# Side-chain swaps in a minibinder against a YycH-like domain

The target was the regulatory protein YycH-like domain-containing protein from Bacillota.

Target sequence: MVNLILAYSLWGPKGELDPGEPTARSQLVQLRTRLDERGLILPNAVTLPTTPHPMRFLRVEFRPNPTKAPPVDEPSEGAPAASRLRSRYDAAARETVLEPVDGAGGTPVDLSDRLLLRQVAEDFLRANGLFPHDVQLSGIFLRENGAMVEFVPTYDGLPVFSGYLRVYLSPQGVERVAHHWVEPVGFKPGAPKAVRAASEALLRLAGHLEPGDGQVRTIVDVRLGYYSGPSVTVPGAEEISAWETVPVWRITLDNGQVYYVNAFNGELES

Starting binder: MRTVTRRAEGYTFDLTLSDDDDFSVVVVARAKNDEGTSAAGRFTFPEPLDDSDAEAARLYGIAIKRILRALRLAAR

The two are predicted to dock like this:
Amino acid sequence: MVNLILAYSLWGPKGELDPGEPTARSQLVQLRTRLDERGLILPNAVTLPTTPHPMRFLRVEFRPNPTKAPPVDEPSEGAPAASRLRSRYDAAARETVLEPVDGAGGTPVDLSDRLLLRQVAEDFLRANGLFPHDVQLSGIFLRENGAMVEFVPTYDGLPVFSGYLRVYLSPQGVERVAHHWVEPVGFKPGAPKAVRAASEALLRLAGHLEPGDGQVRTIVDVRLGYYSGPSVTVPGAEEISAWETVPVWRITLDNGQVYYVNAFNGELES
Amino acid sequence: MRTVTRRAEGYTFDLTLSDDDDFSVVVVARAKNDEGTSAAGRFTFPEPLDDSDAEAARLYGIAIKRILRALRLAAR
Repeated sequence: MVNLILAYSLWGPKGELDPGEPTARSQLVQLRTRLDERGLILPNAVTLPTTPHPMRFLRVEFRPNPTKAPPVDEPSEGAPAASRLRSRYDAAARETVLEPVDGAGGTPVDLSDRLLLRQVAEDFLRANGLFPHDVQLSGIFLRENGAMVEFVPTYDGLPVFSGYLRVYLSPQGVERVAHHWVEPVGFKPGAPKAVRAASEALLRLAGHLEPGDGQVRTIVDVRLGYYSGPSVTVPGAEEISAWETVPVWRITLDNGQVYYVNAFNGELES
Repeated sequence: MRTVTRRAEGYTFDLTLSDDDDFSVVVVARAKNDEGTSAAGRFTFPEPLDDSDAEAARLYGIAIKRILRALRLAAR
């Protein structure tokens, strides 16, 4: 009798489990159990985003030029002076690299202070006219003798993972900036499509990971956004400067690995 | 720096795995078939270099899959 009652509760008429917190808690426990079987830990501190209303593909345009505004205006109070920058463009990566010509730019930095790393990176970008509108912090990555602070475009509150602005730091300051930018230009016409839950994306990732390698991986972030895979050049075809991105769940692991799961169809994009 | 050749779906792939910096591993992939159709991609993975054969094979597989997808879309 009890098992039948629980079964009916799981399949209630509204197609969602809303008979109370114990049923939702049971689903979370089952999720964690399945993830644990594949060596994937979802800590309590990591909040799974709720499933949004139906979404659309987001169109983006490539922006090769990192310069936004001339450095004519007075910088904000306490901001560093602009640096002289040398640039080079990598056509295969569609990436511009900017390097201060007179050694590290901005201010020296304590690599153990994540808030300082973000602030130093932002201040450097602003002082050099490189900080665009509608951006958000994507992540801060640490190594023994360096750090990388990554910013991405934002559209309607969501990150666009197809572009980046990466600031590379040493203890002396900013060593270089890598720029591969896309600008959101609006949604693809058509009806919105249903978005799969974050939990489904985590299960897809768990199914992808190799069992029995002995590695334990901890999820540190799960974030909804827009994504397109790396650019591919087809000689003889016109180079694409505008394209569609798809809603994805980005899953970041403690070992630095990042996965993108298509939020419409549940498949790994990378 | 390592380089391998693979074949998939009528294409020959030349793949190079290298360390771009302390923060990224890079696969450069070039594909060509007997009809002269080709594609190329540079795939940056924000993870430390692990040059074991198994990890290299995984990254090459991702690059091959992405290039084949782009070639299929271009043919439509």

All structures and binding outcomes here were predicted from computer models of the interface, and none was measured.

## 1. Pro48Trp + Leu71Ile

The predicted affinity of Pro48Trp + Leu71Ile came out behind that of the incumbent, the starting design. One swap put a bulky aromatic ring in a binder loop, and the other added β-branching to the helix. Neither design could be placed reliably on the target, so no contact explained the decline.

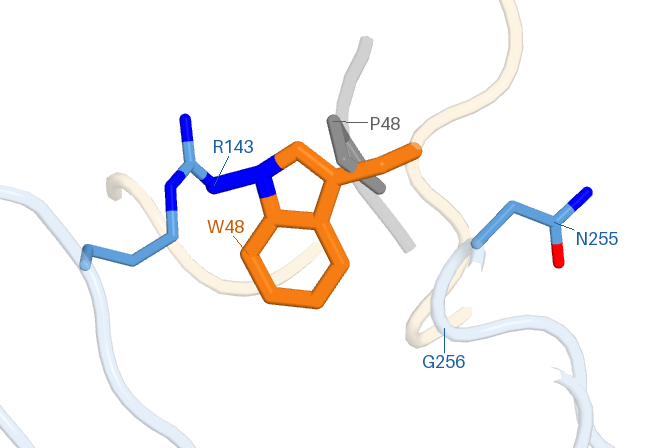
Pro48Trp with target Arg143, Asn255 and Gly256; close-ups show the old side chain in gray, the new in orange and target residues in blue. Each close-up shows one of several predicted models, with close polar atoms joined by dashes; some don't hold up in repeat predictions, and the text doesn't count them.

## 2. Asp22Glu + Pro46Leu

Asp22Glu + Pro46Leu was expected to finish ahead of the incumbent, and replaced it. The binder now had a credible pose, with both new loop residues against the target's strands. Glu22 made a backbone hydrogen bond with target Arg143, while Leu46 lay on target Phe141 and Met148. Leucine plausibly suited that greasy patch, although the two swaps shared the credit.

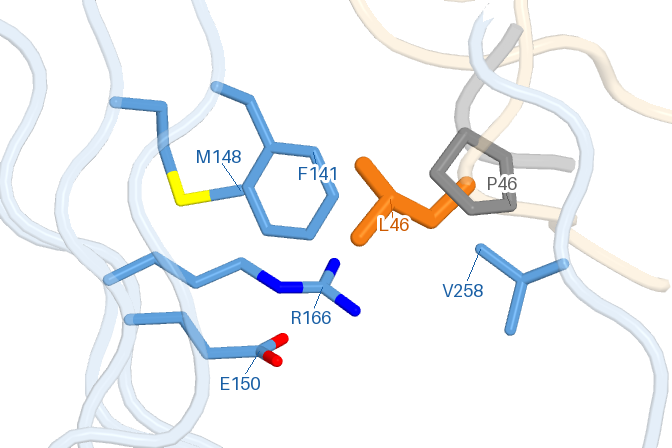
Pro46Leu with target Phe141, Met148, Glu150, Arg166 and Val258.

## 3. Ala40Ser + Gly41Val

With Ala40Ser + Gly41Val, modelled binding was far stronger, and both swaps were carried forward. In the binder's fourth strand, Ala40 had only grazed target Thr233, whereas Ser40 formed a main-chain hydrogen bond with it. Gly41 had made no lasting contact, but Val41 rested on target Pro230 and Val232. Valine favors strand geometry, so it may have steadied this edge while covering nonpolar surface, though neither swap was tried alone.

Binder Asp21 also gained a hydrogen bond to target Tyr168, and binder Phe43 traded target Val232 for Ser270.

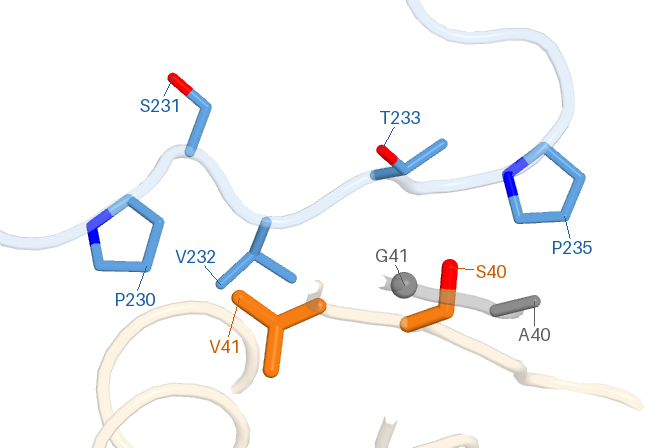
Ala40Ser + Gly41Val with target Pro230, Ser231, Val232, Thr233 and Pro235.

## 4. Glu22Gln + Phe23His

For Glu22Gln + Phe23His, the computation gave much weaker binding. In the incumbent's loop, Glu22 formed a salt bridge with target Arg176, and Phe23 nestled among target Phe141, Leu142, Arg143, Ala147, Met148 and Tyr168. The candidate had no dependable pose. Removing the charge and putting a smaller, more polar ring in that largely hydrophobic site could each have contributed.

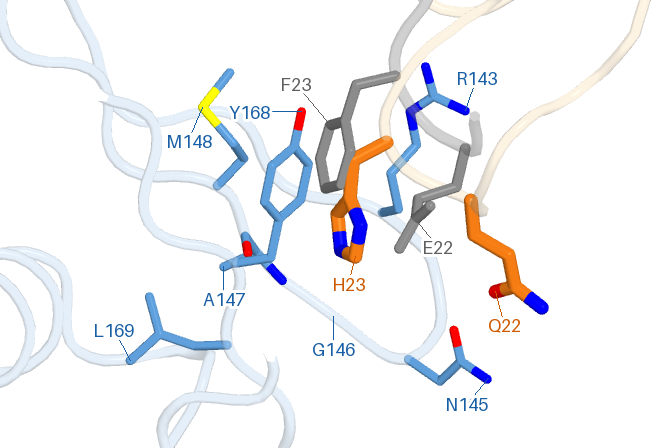
Glu22Gln + Phe23His with target Arg143, Asn145, Gly146, Ala147, Met148, Tyr168 and Leu169.

## 5. Phe23Ser + Glu47Asp

Once the binder acquired Phe23Ser + Glu47Asp, the complex was predicted to be far less stable. Serine removed the ring that had lain against target Phe141, Met148 and Tyr168, and aspartate shortened a loop side chain that had leaned on target Gln257. The pose became uncertain. Losing the ring was a likely cause, but the shorter acid could not be cleared.

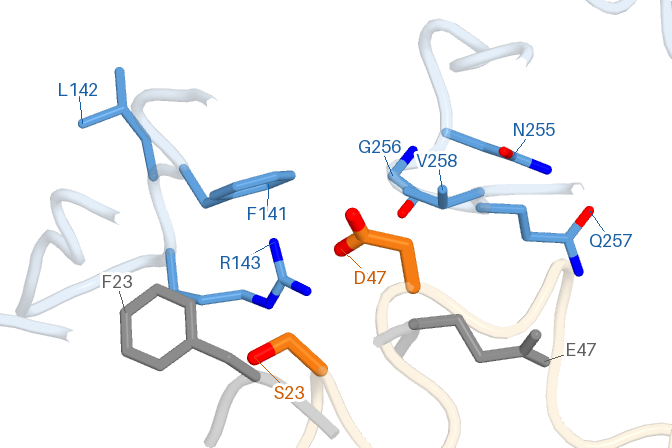
Phe23Ser + Glu47Asp, laid onto the earlier design's pose, with target Phe141, Leu142, Arg143, Asn255, Gly256, Gln257 and Val258.

## 6. Leu46Phe + Ile62Val

Leu46Phe + Ile62Val fell behind the incumbent in predicted affinity. Phe46 kept leucine's contacts with target Phe141 and Met148 but lost Val258, while Val62, in the helix, still touched target Ser270. Binder Glu22 lost its salt bridge to target Arg176, and binder Phe23 its backbone hydrogen bond with target Arg143. The larger ring may have disturbed the seating of that neighboring loop.

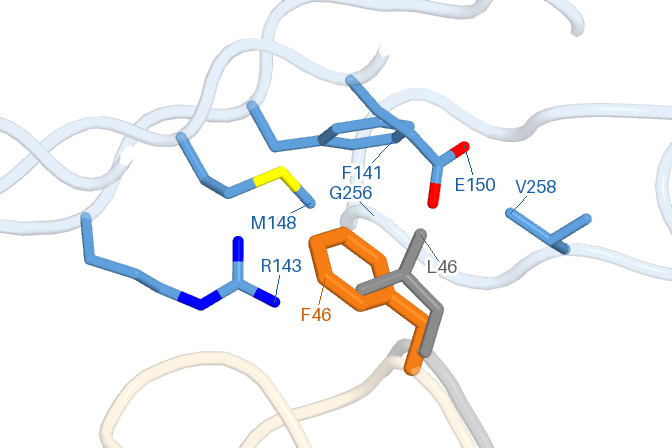
Leu46Phe with target Phe141, Arg143, Met148, Glu150, Gly256 and Val258.

## 7. Ser40Arg + Leu46Phe

Ser40Arg + Leu46Phe was expected to trail the incumbent by a wide margin. The pose shifted: the main-chain bond at binder position 40 moved from target Thr233 to Ser231, and the new arginine sat near target Arg94, where like charges probably repelled. Phe46 kept leucine's partners and added target Glu150, yet the Glu22 salt bridge went again, as did binder Val41's contact with target Val232. The steeper fall than in the previous candidate suggested that arginine fitted poorly here.

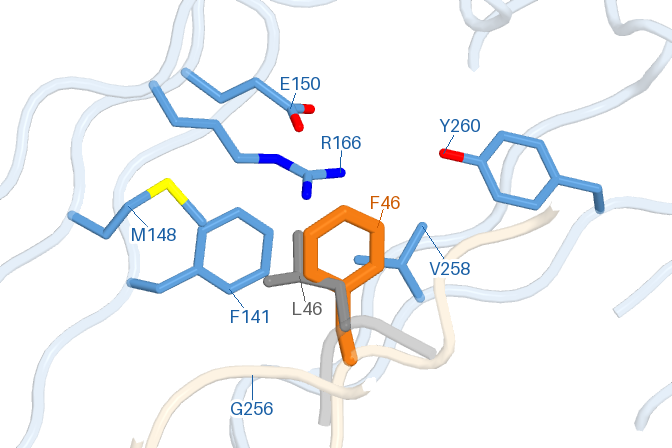
Leu46Phe with target Phe141, Met148, Glu150, Arg166, Gly256, Val258 and Tyr260.

## 8. Glu22Asp + Phe23Tyr + Glu47Leu + Arg66Trp

With Glu22Asp + Phe23Tyr + Glu47Leu + Arg66Trp, computed binding was weaker than the incumbent's. The shorter Asp22 lacked the salt bridge to target Arg176, and binder Asp21 lost its bond to target Tyr168. Tyr23 kept most of phenylalanine's neighbors and hydrogen-bonded to the backbone of target Ala147, while Leu47 still met target Gln257.

In the helix, Arg66 had bonded to the backbone of target Pro230 and touched Val232. Trp66 instead lay on target Ser228 and Gly229 and bonded to the Glu269 backbone. The new contacts apparently did not repay those lost.

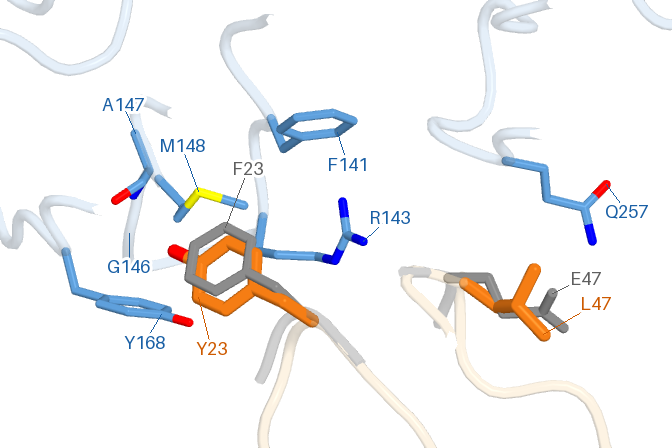
Phe23Tyr + Glu47Leu with target Phe141, Arg143, Gly146, Ala147, Met148, Tyr168 and Gln257.

## 9. Val41Leu + Phe43Ala

Val41Leu + Phe43Ala gave weaker predicted binding. Both strand positions still touched target Pro230, but Leu41 lost target Val232 and Ala43 lost target Ser270. Binder Arg66 also slipped off Val232. Thinner coverage of this hydrophobic target loop was a reasonable explanation.

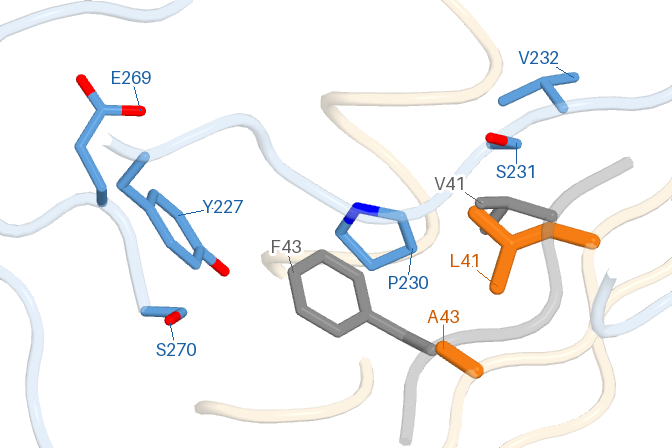
Val41Leu + Phe43Ala with target Tyr227, Pro230, Ser231, Val232, Glu269 and Ser270.

## 10. Val41Tyr + Glu55Thr

Carrying Val41Tyr + Glu55Thr, the binder formed a much less stable complex in the models. Tyr41 held target Val232 but lost Pro230, so, like leucine, it covered only part of valine's site. In the helix, Thr55 merely brushed target Gln257, to which glutamate had hydrogen-bonded, presumably for lack of reach. The links from binder Asp21 and Glu22 to target Tyr168 and Arg176 also disappeared.

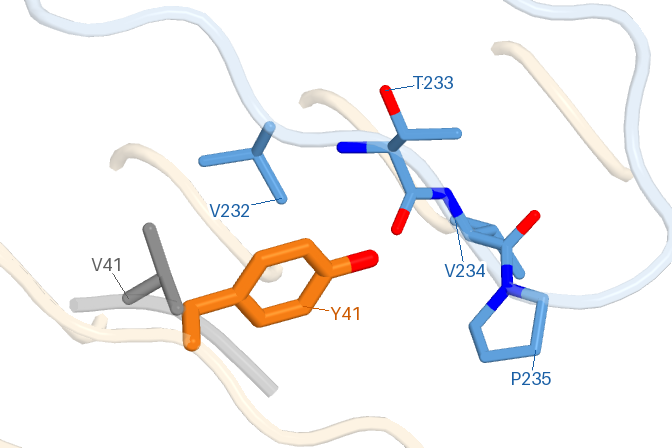
Val41Tyr, with the old binder laid onto the new pose, beside target Val232, Thr233, Val234 and Pro235.

## 11. Glu22Pro + Phe43Pro + Arg69Glu + Ala70Phe

The predicted affinity of Glu22Pro + Phe43Pro + Arg69Glu + Ala70Phe came out far behind, and no pose could be trusted. Pro22 removed the acid facing target Arg176, and Pro43 put a strand breaker against target Pro230. In the helix, Glu69 introduced negative charge where arginine had skimmed target Glu269, and Phe70 added bulk where alanine had met target Val232. Any of these could have hurt.

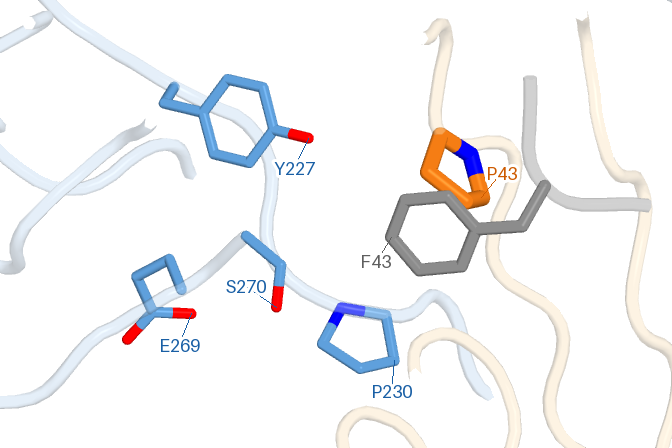
Phe43Pro with target Tyr227, Pro230, Glu269 and Ser270.

## 12. Phe23Leu + Ser38Thr + Leu46Phe + Arg58Asp

Phe23Leu + Ser38Thr + Leu46Phe + Arg58Asp was expected to fall well short of the incumbent. Its placement was unreliable, leaving only the old contacts to reason from. Phe23 and Leu46 had shared target Phe141 and Met148, and exchanging their side chains may have spoiled that fit. Strand residue Ser38 had scarcely met target Val234 and Pro235, while helix residue Arg58 had rested on target Tyr259, a contact that a short acid would probably struggle to keep.

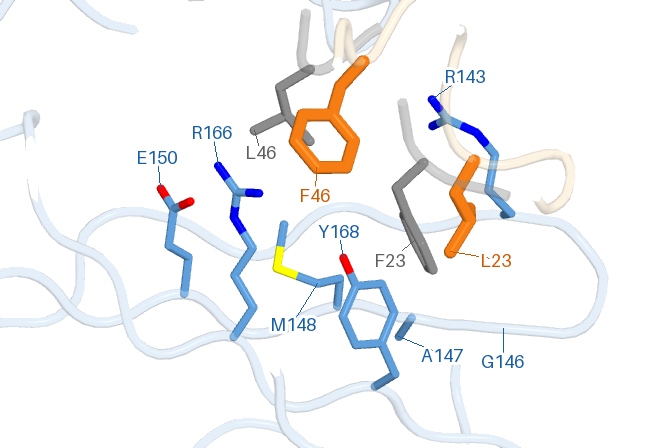
Phe23Leu + Leu46Phe with target Arg143, Gly146, Ala147, Met148, Glu150, Arg166 and Tyr168.

## 13. Arg42Ala + Glu47Asp

With Arg42Ala + Glu47Asp, modelled binding was far weaker, and the pose was again unresolved. Arg42 had extended from the fourth strand to target Ala92 and Ala93, and Glu47 had reached target Gln257. Both swaps shortened side chains, so reach may have mattered. Glu47Asp had now accompanied a lost pose twice, though never alone.

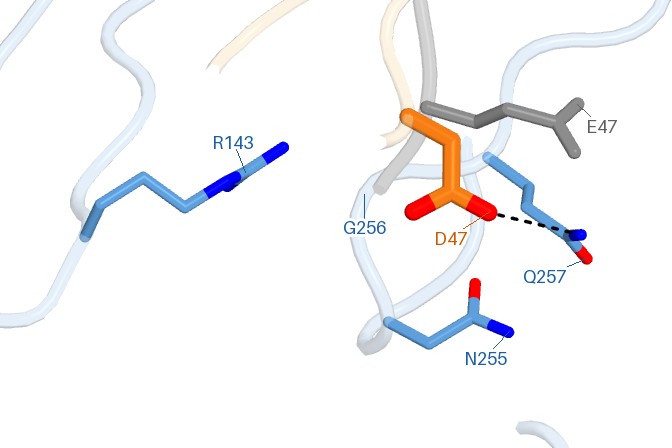
Glu47Asp with target Arg143, Asn255, Gly256 and Gln257.

## 14. Ala39Leu + Arg58Met

The computed result for Ala39Leu + Arg58Met was much weaker binding. In the fourth strand, Leu39 made firmer contact with target Val234 than alanine had and added Pro235, while Met58 preserved the contact with target Tyr259. Those contacts did not explain the drop. The cost may have lain across the interface, where binder Asp21 and Glu22 lost their bonds to target Tyr168 and Arg176.

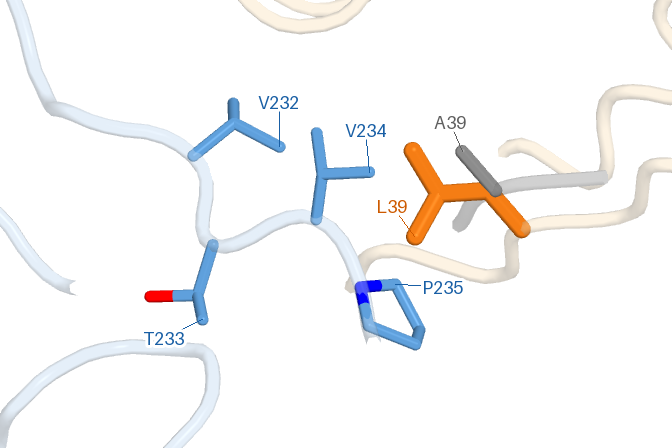
Ala39Leu, with the old binder laid onto the new pose, beside target Val232, Thr233, Val234 and Pro235.

## 15. Thr3Arg + Ala54Asp + Ile62Lys + Leu73Glu

With Thr3Arg + Ala54Asp + Ile62Lys + Leu73Glu, the complex was predicted to be more stable, and this candidate became the incumbent. Lys62 kept isoleucine's contact with target Ser270 and added a hydrogen bond to the backbone of target Val258, as a long, amine-tipped side chain can. Arg3, in the first strand, and Asp54 and Glu73, in the helix, made no persistent target contact.

Binder Arg58 moved from target Tyr259 to Gln257, and binder Phe43 left target Ser270. Lysine offered the most direct explanation for the gain, but its effect was not isolated.

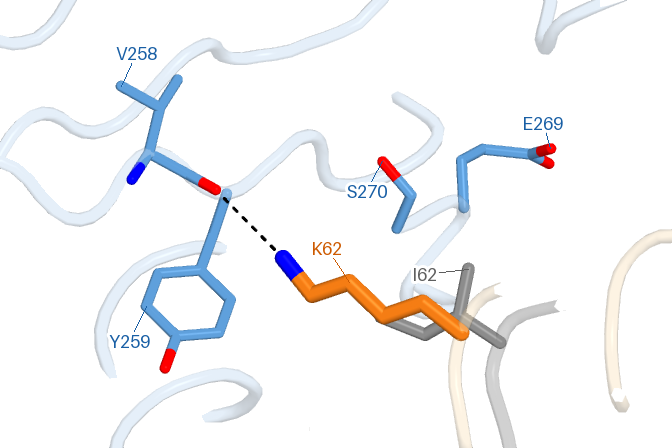
Ile62Lys with target Val258, Tyr259, Glu269 and Ser270.

## 16. Val28Asp + Thr44Pro

Val28Asp + Thr44Pro landed far behind the incumbent in predicted affinity. Neither original residue had steadily engaged the target, and Asp28 and Pro44 only grazed target Ala92 and Arg166, respectively. The contacts offered little explanation. Aspartate and proline both suit strands poorly, so they may have weakened the binder's own sheet.

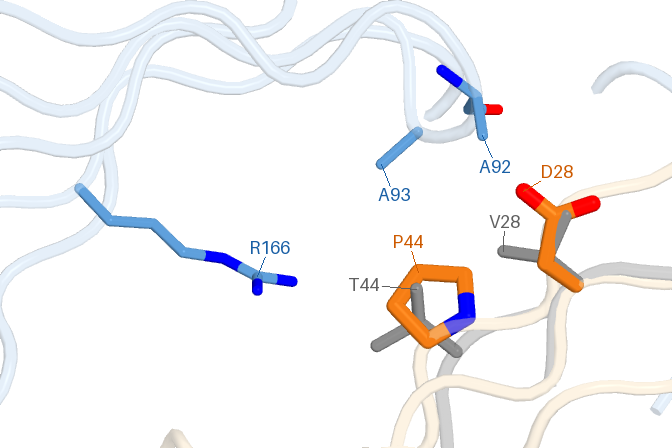
Val28Asp + Thr44Pro, with the old binder laid onto the new pose, beside target Ala92, Ala93 and Arg166.

## What the target wanted from a binder

The best design was candidate 15, which also carried Asp22Glu + Pro46Leu and Ala40Ser + Gly41Val. It had a confidently modelled interface and was predicted to bind far better than the start.

Final binder: MRRVTRRAEGYTFDLTLSDDDEFSVVVVARAKNDEGTSASVRFTFLEPLDDSDDEAARLYGKAIKRILRALREAAR

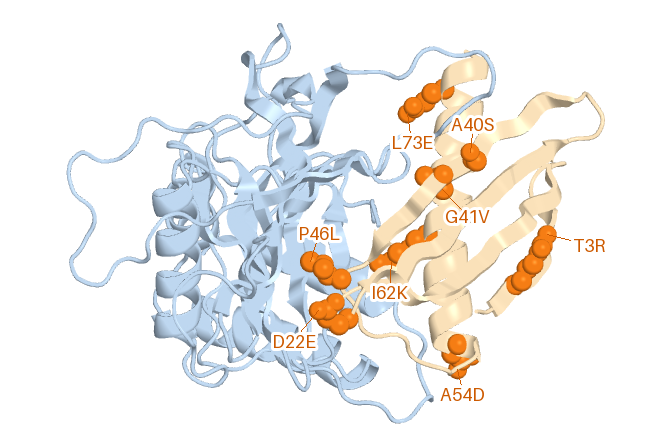
The whole final complex, with the target in pale blue, the binder in pale orange and side chains that differ from the start as orange spheres.

On the target's strands, the predictions favored an aromatic binder Phe23 and an aliphatic Leu46 over target Phe141 and Met148. Beside them, the acidic binder residues Asp21 and Glu22 paired with target Arg176, and Asp21 also bonded to target Tyr168.

Along the target loop from Pro230 to Thr233, they favored an intact binder strand, with small Ser40 pairing through its main chain, β-branched Val41 covering Pro230 and Val232, and Phe43 on Pro230. Binder Arg66, Ile67 and Ala70 completed the cover of Val232. Around these patches, long polar side chains were preferred: binder Arg42 reached target Ala92; binder Glu47, Glu55 and Arg58 met target Gln257; binder Lys62 and Lys65 bonded to the target backbone at Val258 and Leu268; and binder Arg69 paired with target Glu269.

Most swaps were judged only in combination, but the predictions argued against losing the six-membered ring at binder position 23, enlarging positions 41 or 46, shortening or neutralizing the interface glutamates, placing positive charge near target Arg94, and putting proline or aspartate into the binder's central strands.